A protein surface that combines an exposed strand edge, hydrophobic side chains and positive charges poses a mixed chemical problem: a binder must replace the water around polar groups while fitting against the nonpolar ones. Here that surface belongs to a DUF424 domain-containing protein from Candidatus Pacearchaeota, and the binder is a nanobody. All structures and binding effects are computed, not measured.

Target sequence: MMICIKLHKSYRNVVAVCDANLIGKRFEEGKMQLYCRESFYKEEEISYEEAVKRIKFQSMEDATFNIIGEKSIKAAIEAELINPEYVKTVQKIPFILVLL

Starting nanobody: QWQLVESGGGLVQAGGSLRLSCTASGFTFDNAHMGWYRQTAGNEREWVAFIVDEVFIEYADSVEGRFTISRDNAKNTVYLQMNSLKPEDTAVYYCAASSPYNKDPNALKYWGQGTPVTVSS

Structure prediction before any mutation:
Amino acid sequence: MMICIKLHKSYRNVVAVCDANLIGKRFEEGKMQLYCRESFYKEEEISYEEAVKRIKFQSMEDATFNIIGEKSIKAAIEAELINPEYVKTVQKIPFILVLL
Amino acid sequence: QWQLVESGGGLVQAGGSLRLSCTASGFTFDNAHMGWYRQTAGNEREWVAFIVDEVFIEYADSVEGRFTISRDNAKNTVYLQMNSLKPEDTAVYYCAASSPYNKDPNALKYWGQGTPVTVSS
């Protein structure tokens, strides 16, 4: 399995999505720092194809998203959640903290 | 009632350090976007630093490498450690909180009253 996902239920749900191999890692570059915290991103580990489906479904349910990693970002682009132009990087790790 | 209270400002010589604190009350601190802004007279508030939960931190170019933002969720407090201060850092510093999970681009923001920082040459 390639992607970790967690649904944070709150006033408005947050879907946290992260490449499985990045869990627990920290990245820093200039003015930005990322921490792929397991407790924030990992509820279950799923395939790329399942991640695309879950992201598309949750987007239609008006969730917000916090996404880190090449595979996770590709899944979000395929799900038509985000425009690749707005993806940022830290140490070449792509990410987005999306407001929809 | 939701409140943010800043503290730690003051007068300091160029090259010196200050640590600002912002304590939140009356709302859930978890998952909130927290940040520091600053304002000089006659200008709009300028973003300084952002922290999203414990997963993302970003700084304005003008403070990168000199300022450090951190948070302590157990104390509902966000900090701004300011090192190598310059006269151009002189401003009133504001803590702000907003929910990253609100789709409204004009989402509610909660602001503190501000803490003044003066850096003398």

Numbering is sequential along each chain, not by an antibody scheme. Initially, the binder's CDR2 loop pairs with the target's backbone at Lys31, Gln33 and Tyr35, while CDR3 contacts target Arg12. Each variant makes substitutions in the baseline, the best binder so far.

## Variant 1

Binder Tyr59 makes a backbone hydrogen bond with target Lys31, while binder Pro100 and Asn102 graze target Leu99 and, respectively, Thr64 and Arg12. Does changing tyrosine 59 to glycine, proline 100 to tyrosine and asparagine 102 to leucine make the association less stable?

Yes, predicted stability falls, and no reliable pose emerges. Glycine may loosen the paired strand, but the three effects cannot be separated.

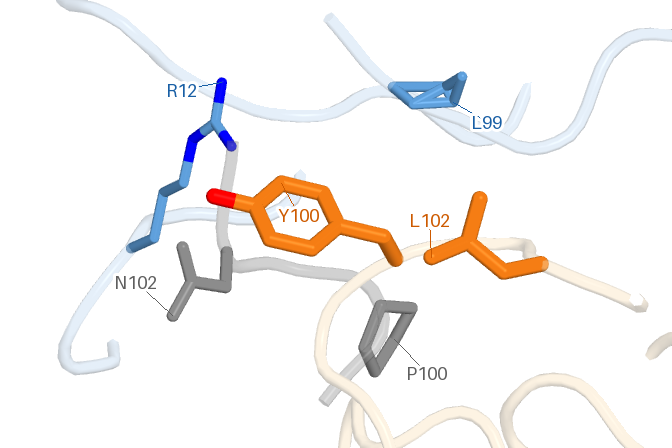
Proline 100 to tyrosine and asparagine 102 to leucine, with old side chains gray, new ones orange, and target Arg12 and Leu99 blue. Dashes in these pictures mark polar contacts in a single prediction; the text goes by what most predictions agree on, which may be fewer bonds.

## Variant 2

Binder Asn31 brushes target Phe40, binder His33 has no steady contact, and binder Asp53 meets target Phe40 and forms a salt bridge with Arg37. After changing asparagine 31 to leucine, histidine 33 to valine and aspartate 53 to glutamine, how well does the nanobody bind?

It is predicted to bind far better, and this becomes the baseline. Leu31 packs against target His8 and Val14, Val33 grazes target Leu99, and Gln53 keeps target Phe40 while trading the salt bridge for a hydrogen bond to target Asn66. CDR3 loses its packing against target Arg12. The new contacts plausibly outweigh the losses, though no single substitution can take the credit.

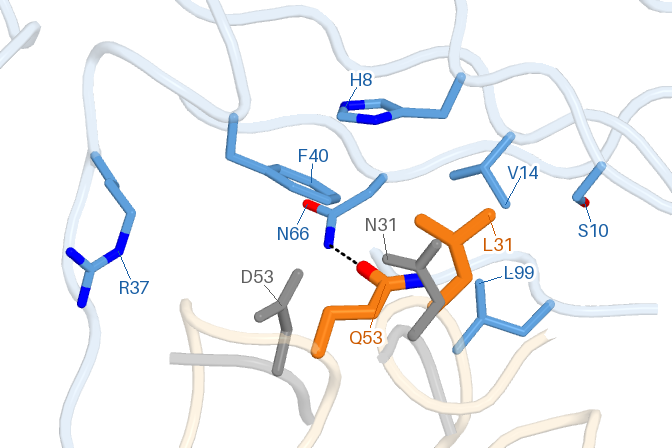
Asparagine 31 to leucine and aspartate 53 to glutamine, with target His8, Val14, Arg37, Phe40 and Asn66.

## Variant 3

Binder Val55 pairs with the backbone of target Tyr35 and rests against Phe40 and Tyr41. Binder Phe56 sits among target Met32, Leu34, Phe95 and Leu97. Does changing valine 55 to glycine and phenylalanine 56 to serine reduce binding?

Yes, predicted binding drops sharply, and the binder's placement becomes uncertain. Removing both side chains probably empties the hydrophobic center of the interface.

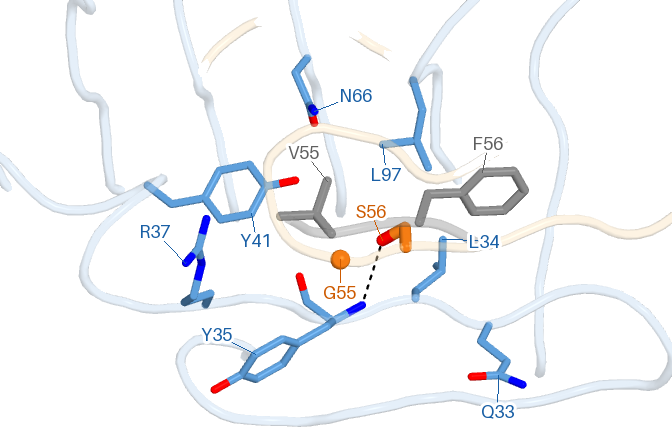
Valine 55 to glycine and phenylalanine 56 to serine, with target Leu34, Tyr35, Tyr41 and Leu97.

## Variant 4

Binder Leu31 contacts target His8 and Val14, and binder Pro100 now lies against target Leu99 and Leu100. Does changing leucine 31 to threonine and proline 100 to serine destabilize the association?

No, computed stability is about the same, and the baseline stays. Thr31 retains target Val14 and Ser100 retains target Leu100, so partial contact appears sufficient.

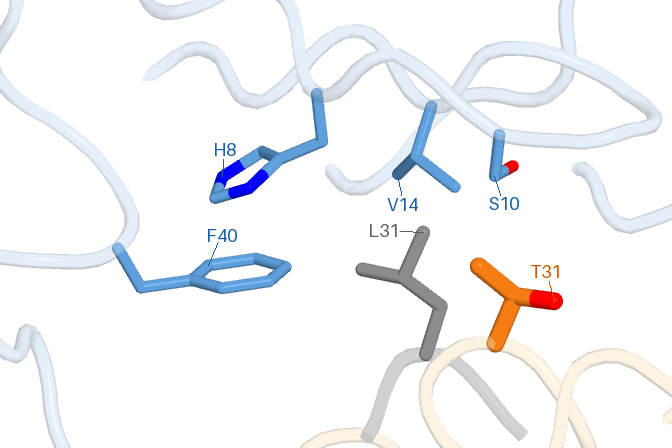
Leucine 31 to threonine, with target His8, Ser10, Val14 and Phe40.

## Variant 5

In CDR2, Gln53 contacts target Phe40 and Asn66, and Glu58 leans on target Met32. After changing glutamine 53 to isoleucine and glutamate 58 to methionine, how well does the nanobody bind?

Less well, the prediction suggests. Ile53 keeps target Phe40 but cannot hydrogen-bond to Asn66, and binder Leu31 loses target His8. These losses may outweigh added contacts from Met58 to target Lys31 and from binder Tyr101 to target Ser10, Tyr11 and Arg12.

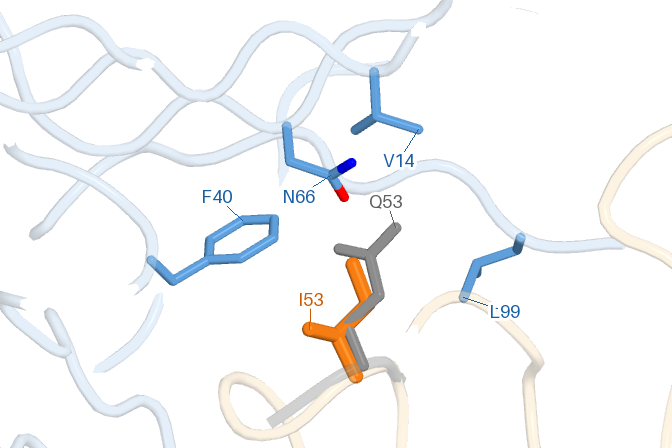
Glutamine 53 to isoleucine, with target Val14, Phe40, Asn66 and Leu99.

## Variant 6

Binder Gln53 bonds to target Asn66. In CDR3, Ser99 skims target Leu99 and Leu100, while Pro100 packs against them. Does changing glutamine 53 to asparagine, serine 99 to tyrosine and proline 100 to threonine reduce binding?

Yes, modelled binding declines. Asn53 keeps target Phe40 and Asn66, Tyr99 reaches target Tyr11, and Thr100 only grazes the two leucines. A shifted CDR3 could be responsible, but the contacts do not settle the cause.

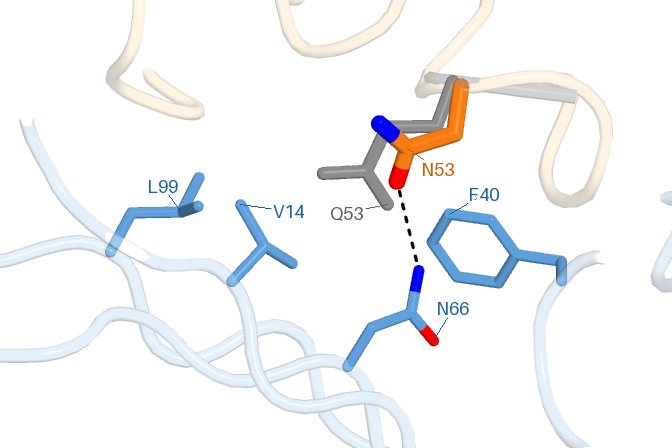
Glutamine 53 to asparagine, with target Val14, Phe40, Asn66 and Leu99.

## Variant 7

Binder Ser99 has only glancing contact with target Leu99 and Leu100. Does changing serine 99 to leucine make the association less stable?

No, predicted stability is about the same, and the baseline stays. The new leucine finds no lasting partner, which probably explains why its hydrophobicity adds nothing.

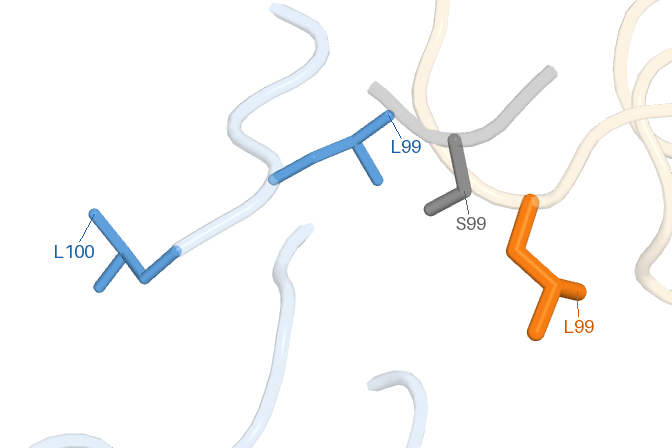
Serine 99 to leucine, with target Leu99 and Leu100.

## Variant 8

Ile57 in CDR2 makes a backbone hydrogen bond with target Gln33. After changing isoleucine 57 to histidine, how well does the nanobody bind?

It is expected to bind far less well. His57 keeps the bond, so the contacts do not explain the loss. One possibility is that beta-branched isoleucine better supports the extended shape needed for strand pairing.

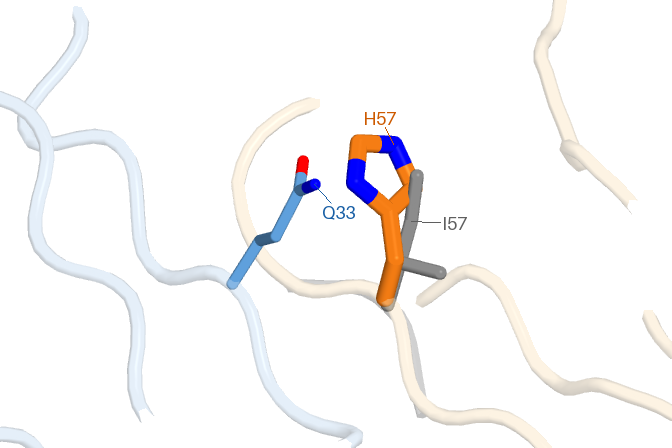
Isoleucine 57 to histidine, with target Gln33.

## Variant 9

Binder Pro100 rests on target Leu99 and Leu100, and binder Tyr101 brushes target Lys88 and Leu99. Does changing proline 100 to valine and tyrosine 101 to histidine reduce binding?

No, predicted binding holds, and the baseline is unchanged. Val100 contacts target Leu100 and His101 reaches target Leu97, suggesting that CDR3 has several comparable ways to sit here.

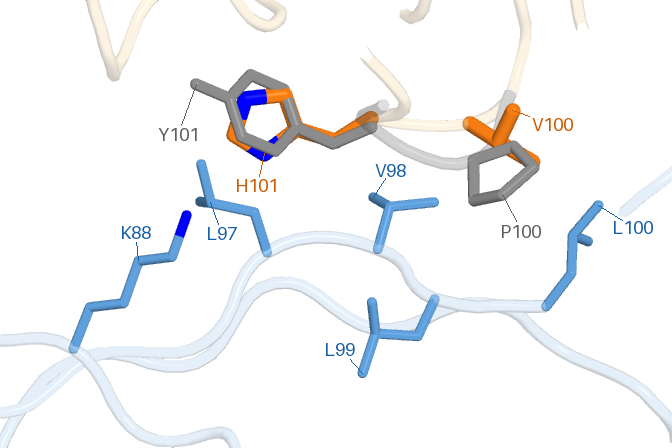
Proline 100 to valine and tyrosine 101 to histidine, with target Lys88, Leu97, Leu99 and Leu100.

## Variant 10

Binder Gln53 bonds to target Asn66, binder Glu54 packs and forms a salt bridge with target Arg37, and binder Ser99 skims target Leu99 and Leu100. Does changing glutamine 53 to asparagine, glutamate 54 to aspartate and serine 99 to tyrosine destabilize the association?

Yes, the modelled association is less stable. Asp54 keeps the salt bridge and Tyr99 engages target Arg12, but Asn53 misses target Asn66. Variant 6 suffers even with that bond intact, so the shared Asn53 or Tyr99 may carry some other cost.

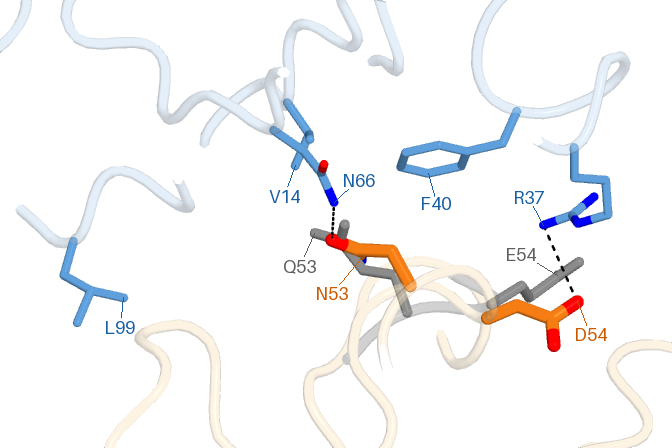
Glutamine 53 to asparagine and glutamate 54 to aspartate, with target Arg37, Phe40 and Asn66.

## Variant 11

Phe56 in CDR2 spans target Met32, Leu34, Phe95 and Leu97. After changing phenylalanine 56 to isoleucine, how well does the nanobody bind?

Less well than before, by prediction. Ile56 loses target Met32 while keeping the others. Though still hydrophobic, it probably fills the space less completely than the ring.

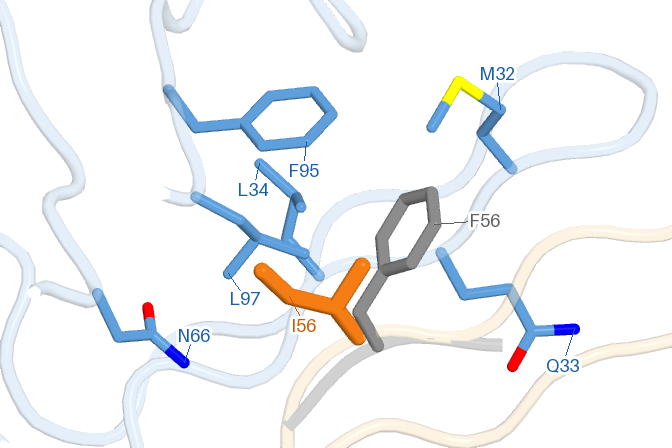
Phenylalanine 56 to isoleucine, with target Met32, Leu34, Phe95 and Leu97.

## Variant 12

Binder Glu54 pairs with target Arg37, binder Phe56 occupies the hydrophobic patch, and binder Tyr101 grazes target Lys88 and Leu99. Does changing glutamate 54 to glutamine, phenylalanine 56 to tryptophan and tyrosine 101 to phenylalanine reduce binding?

Yes, computed binding falls greatly. Gln54 has a backbone hydrogen bond to target Arg37 but no salt bridge, Trp56 adds target Lys88, and Phe101 only brushes target Leu99. Lost charge pairing, crowding by the larger ring, or both may be responsible.

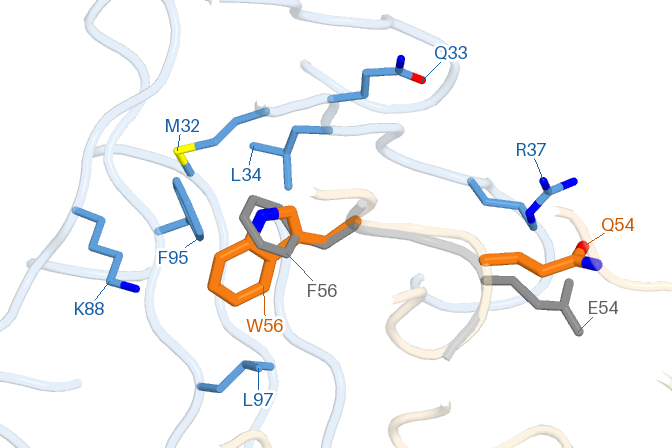
Glutamate 54 to glutamine and phenylalanine 56 to tryptophan, with target Met32, Arg37, Lys88 and Phe95.

## Variant 13

Pro100 in CDR3 lies against target Leu99 and Leu100. Does changing proline 100 to glycine make the association less stable?

No, it is predicted to become more stable, and Gly100 joins the baseline. Glycine merely grazes target Leu99, so added contact is not the explanation. It may allow a backbone shape less accessible to the other residues tried here.

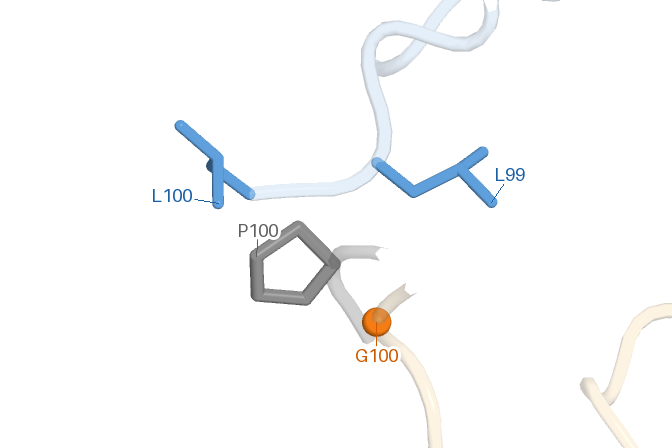
Proline 100 to glycine, with target Leu99 and Leu100.

## Variant 14

Glu58, on the binder's paired strand, touches target Met32. After changing glutamate 58 to tryptophan, how well does the nanobody bind?

Predicted binding is far weaker. Trp58 contacts target Lys31, Met32 and Lys88, while binder Glu54 loses its packing against target Arg37. A bulky neutral ring probably suits this lysine-flanked spot less well than a negative charge.

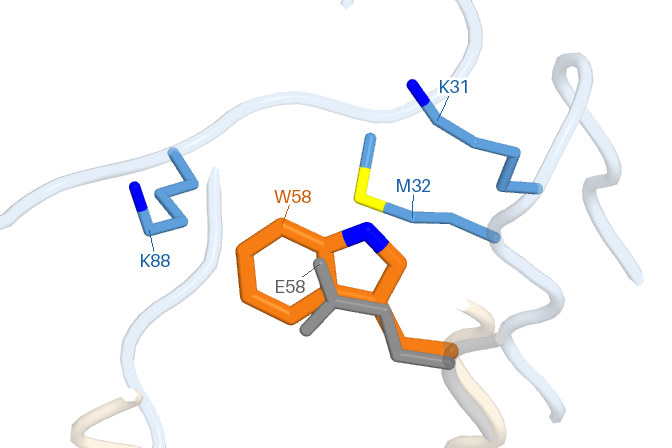
Glutamate 58 to tryptophan, with target Lys31, Met32 and Lys88.

## Variant 15

Val55 in CDR2 bonds to the backbone of target Tyr35 and nestles against target Phe40 and Tyr41. Does changing valine 55 to tryptophan reduce binding?

Yes, modelled binding drops steeply, with no dependable pose. The space beside the target's helix is probably too small for tryptophan.

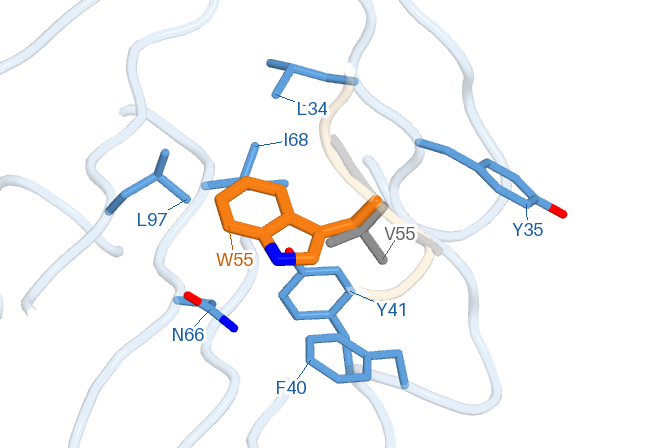
Valine 55 to tryptophan, with target Leu34, Tyr35, Phe40 and Tyr41.

## Variant 16

Binder Glu54 packs and forms a salt bridge with target Arg37, while binder Ser99 skims target Leu99. Does changing glutamate 54 to aspartate and serine 99 to histidine destabilize the association?

No, predicted stability rises, and both substitutions enter the baseline. Asp54 keeps the salt bridge, and His99 packs against target Leu100. Either the shorter, less flexible acid or the new contact could account for the gain.

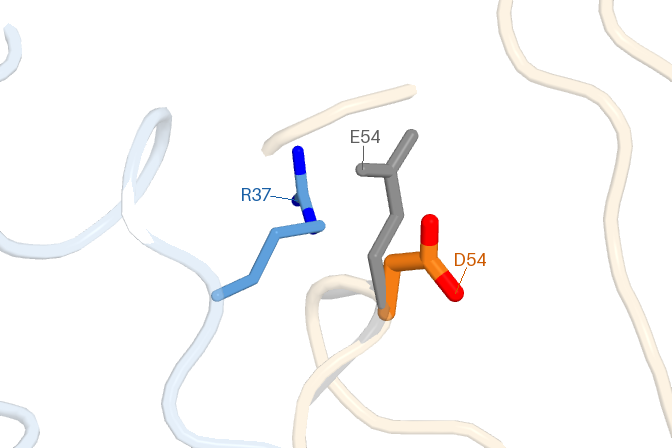
Glutamate 54 to aspartate, with target Arg37.

## What the target favors

Variant 16 is the best overall and is predicted to bind far better than the start. It carries Leu31, Val33, Gln53, Asp54, His99 and Gly100.

Final nanobody: QWQLVESGGGLVQAGGSLRLSCTASGFTFDLAVMGWYRQTAGNEREWVAFIVQDVFIEYADSVEGRFTISRDNAKNTVYLQMNSLKPEDTAVYYCAASHGYNKDPNALKYWGQGTPVTVSS

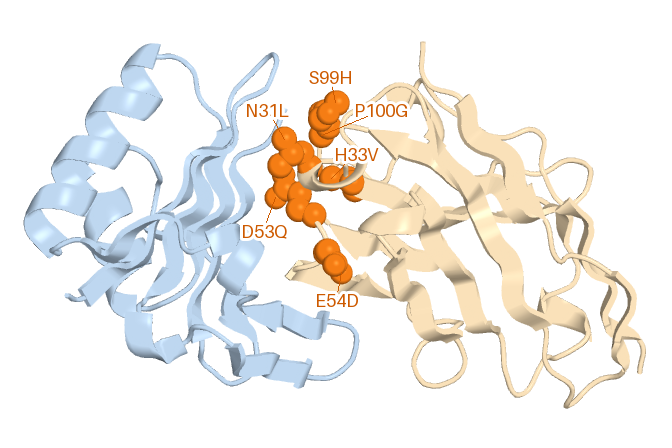
The final complex, with the target pale blue, the binder pale orange and side chains that differ from the start as orange spheres.

The predictions favor an interface carried by CDR2, with binder Val55, Ile57 and Tyr59 pairing along the target's backbone. They favor a compact hydrophobic side chain at binder position 55, phenylalanine at 56 and isoleucine over histidine at 57. Around this center, the preferred binder offers Gln53 to target Asn66, an acid at 54 to target Arg37, and Glu58 and Asp61 near target Lys31.

The binder's edges appear more tolerant. Leu31 covers target His8 and Val14, and CDR3 accepts several side chains, faring best with His99 and Gly100. The predictions argue against stripping the hydrophobic center or placing tryptophan at binder position 55 or 58, and possibly 56: a side chain that touches more of this target does not necessarily fit it better.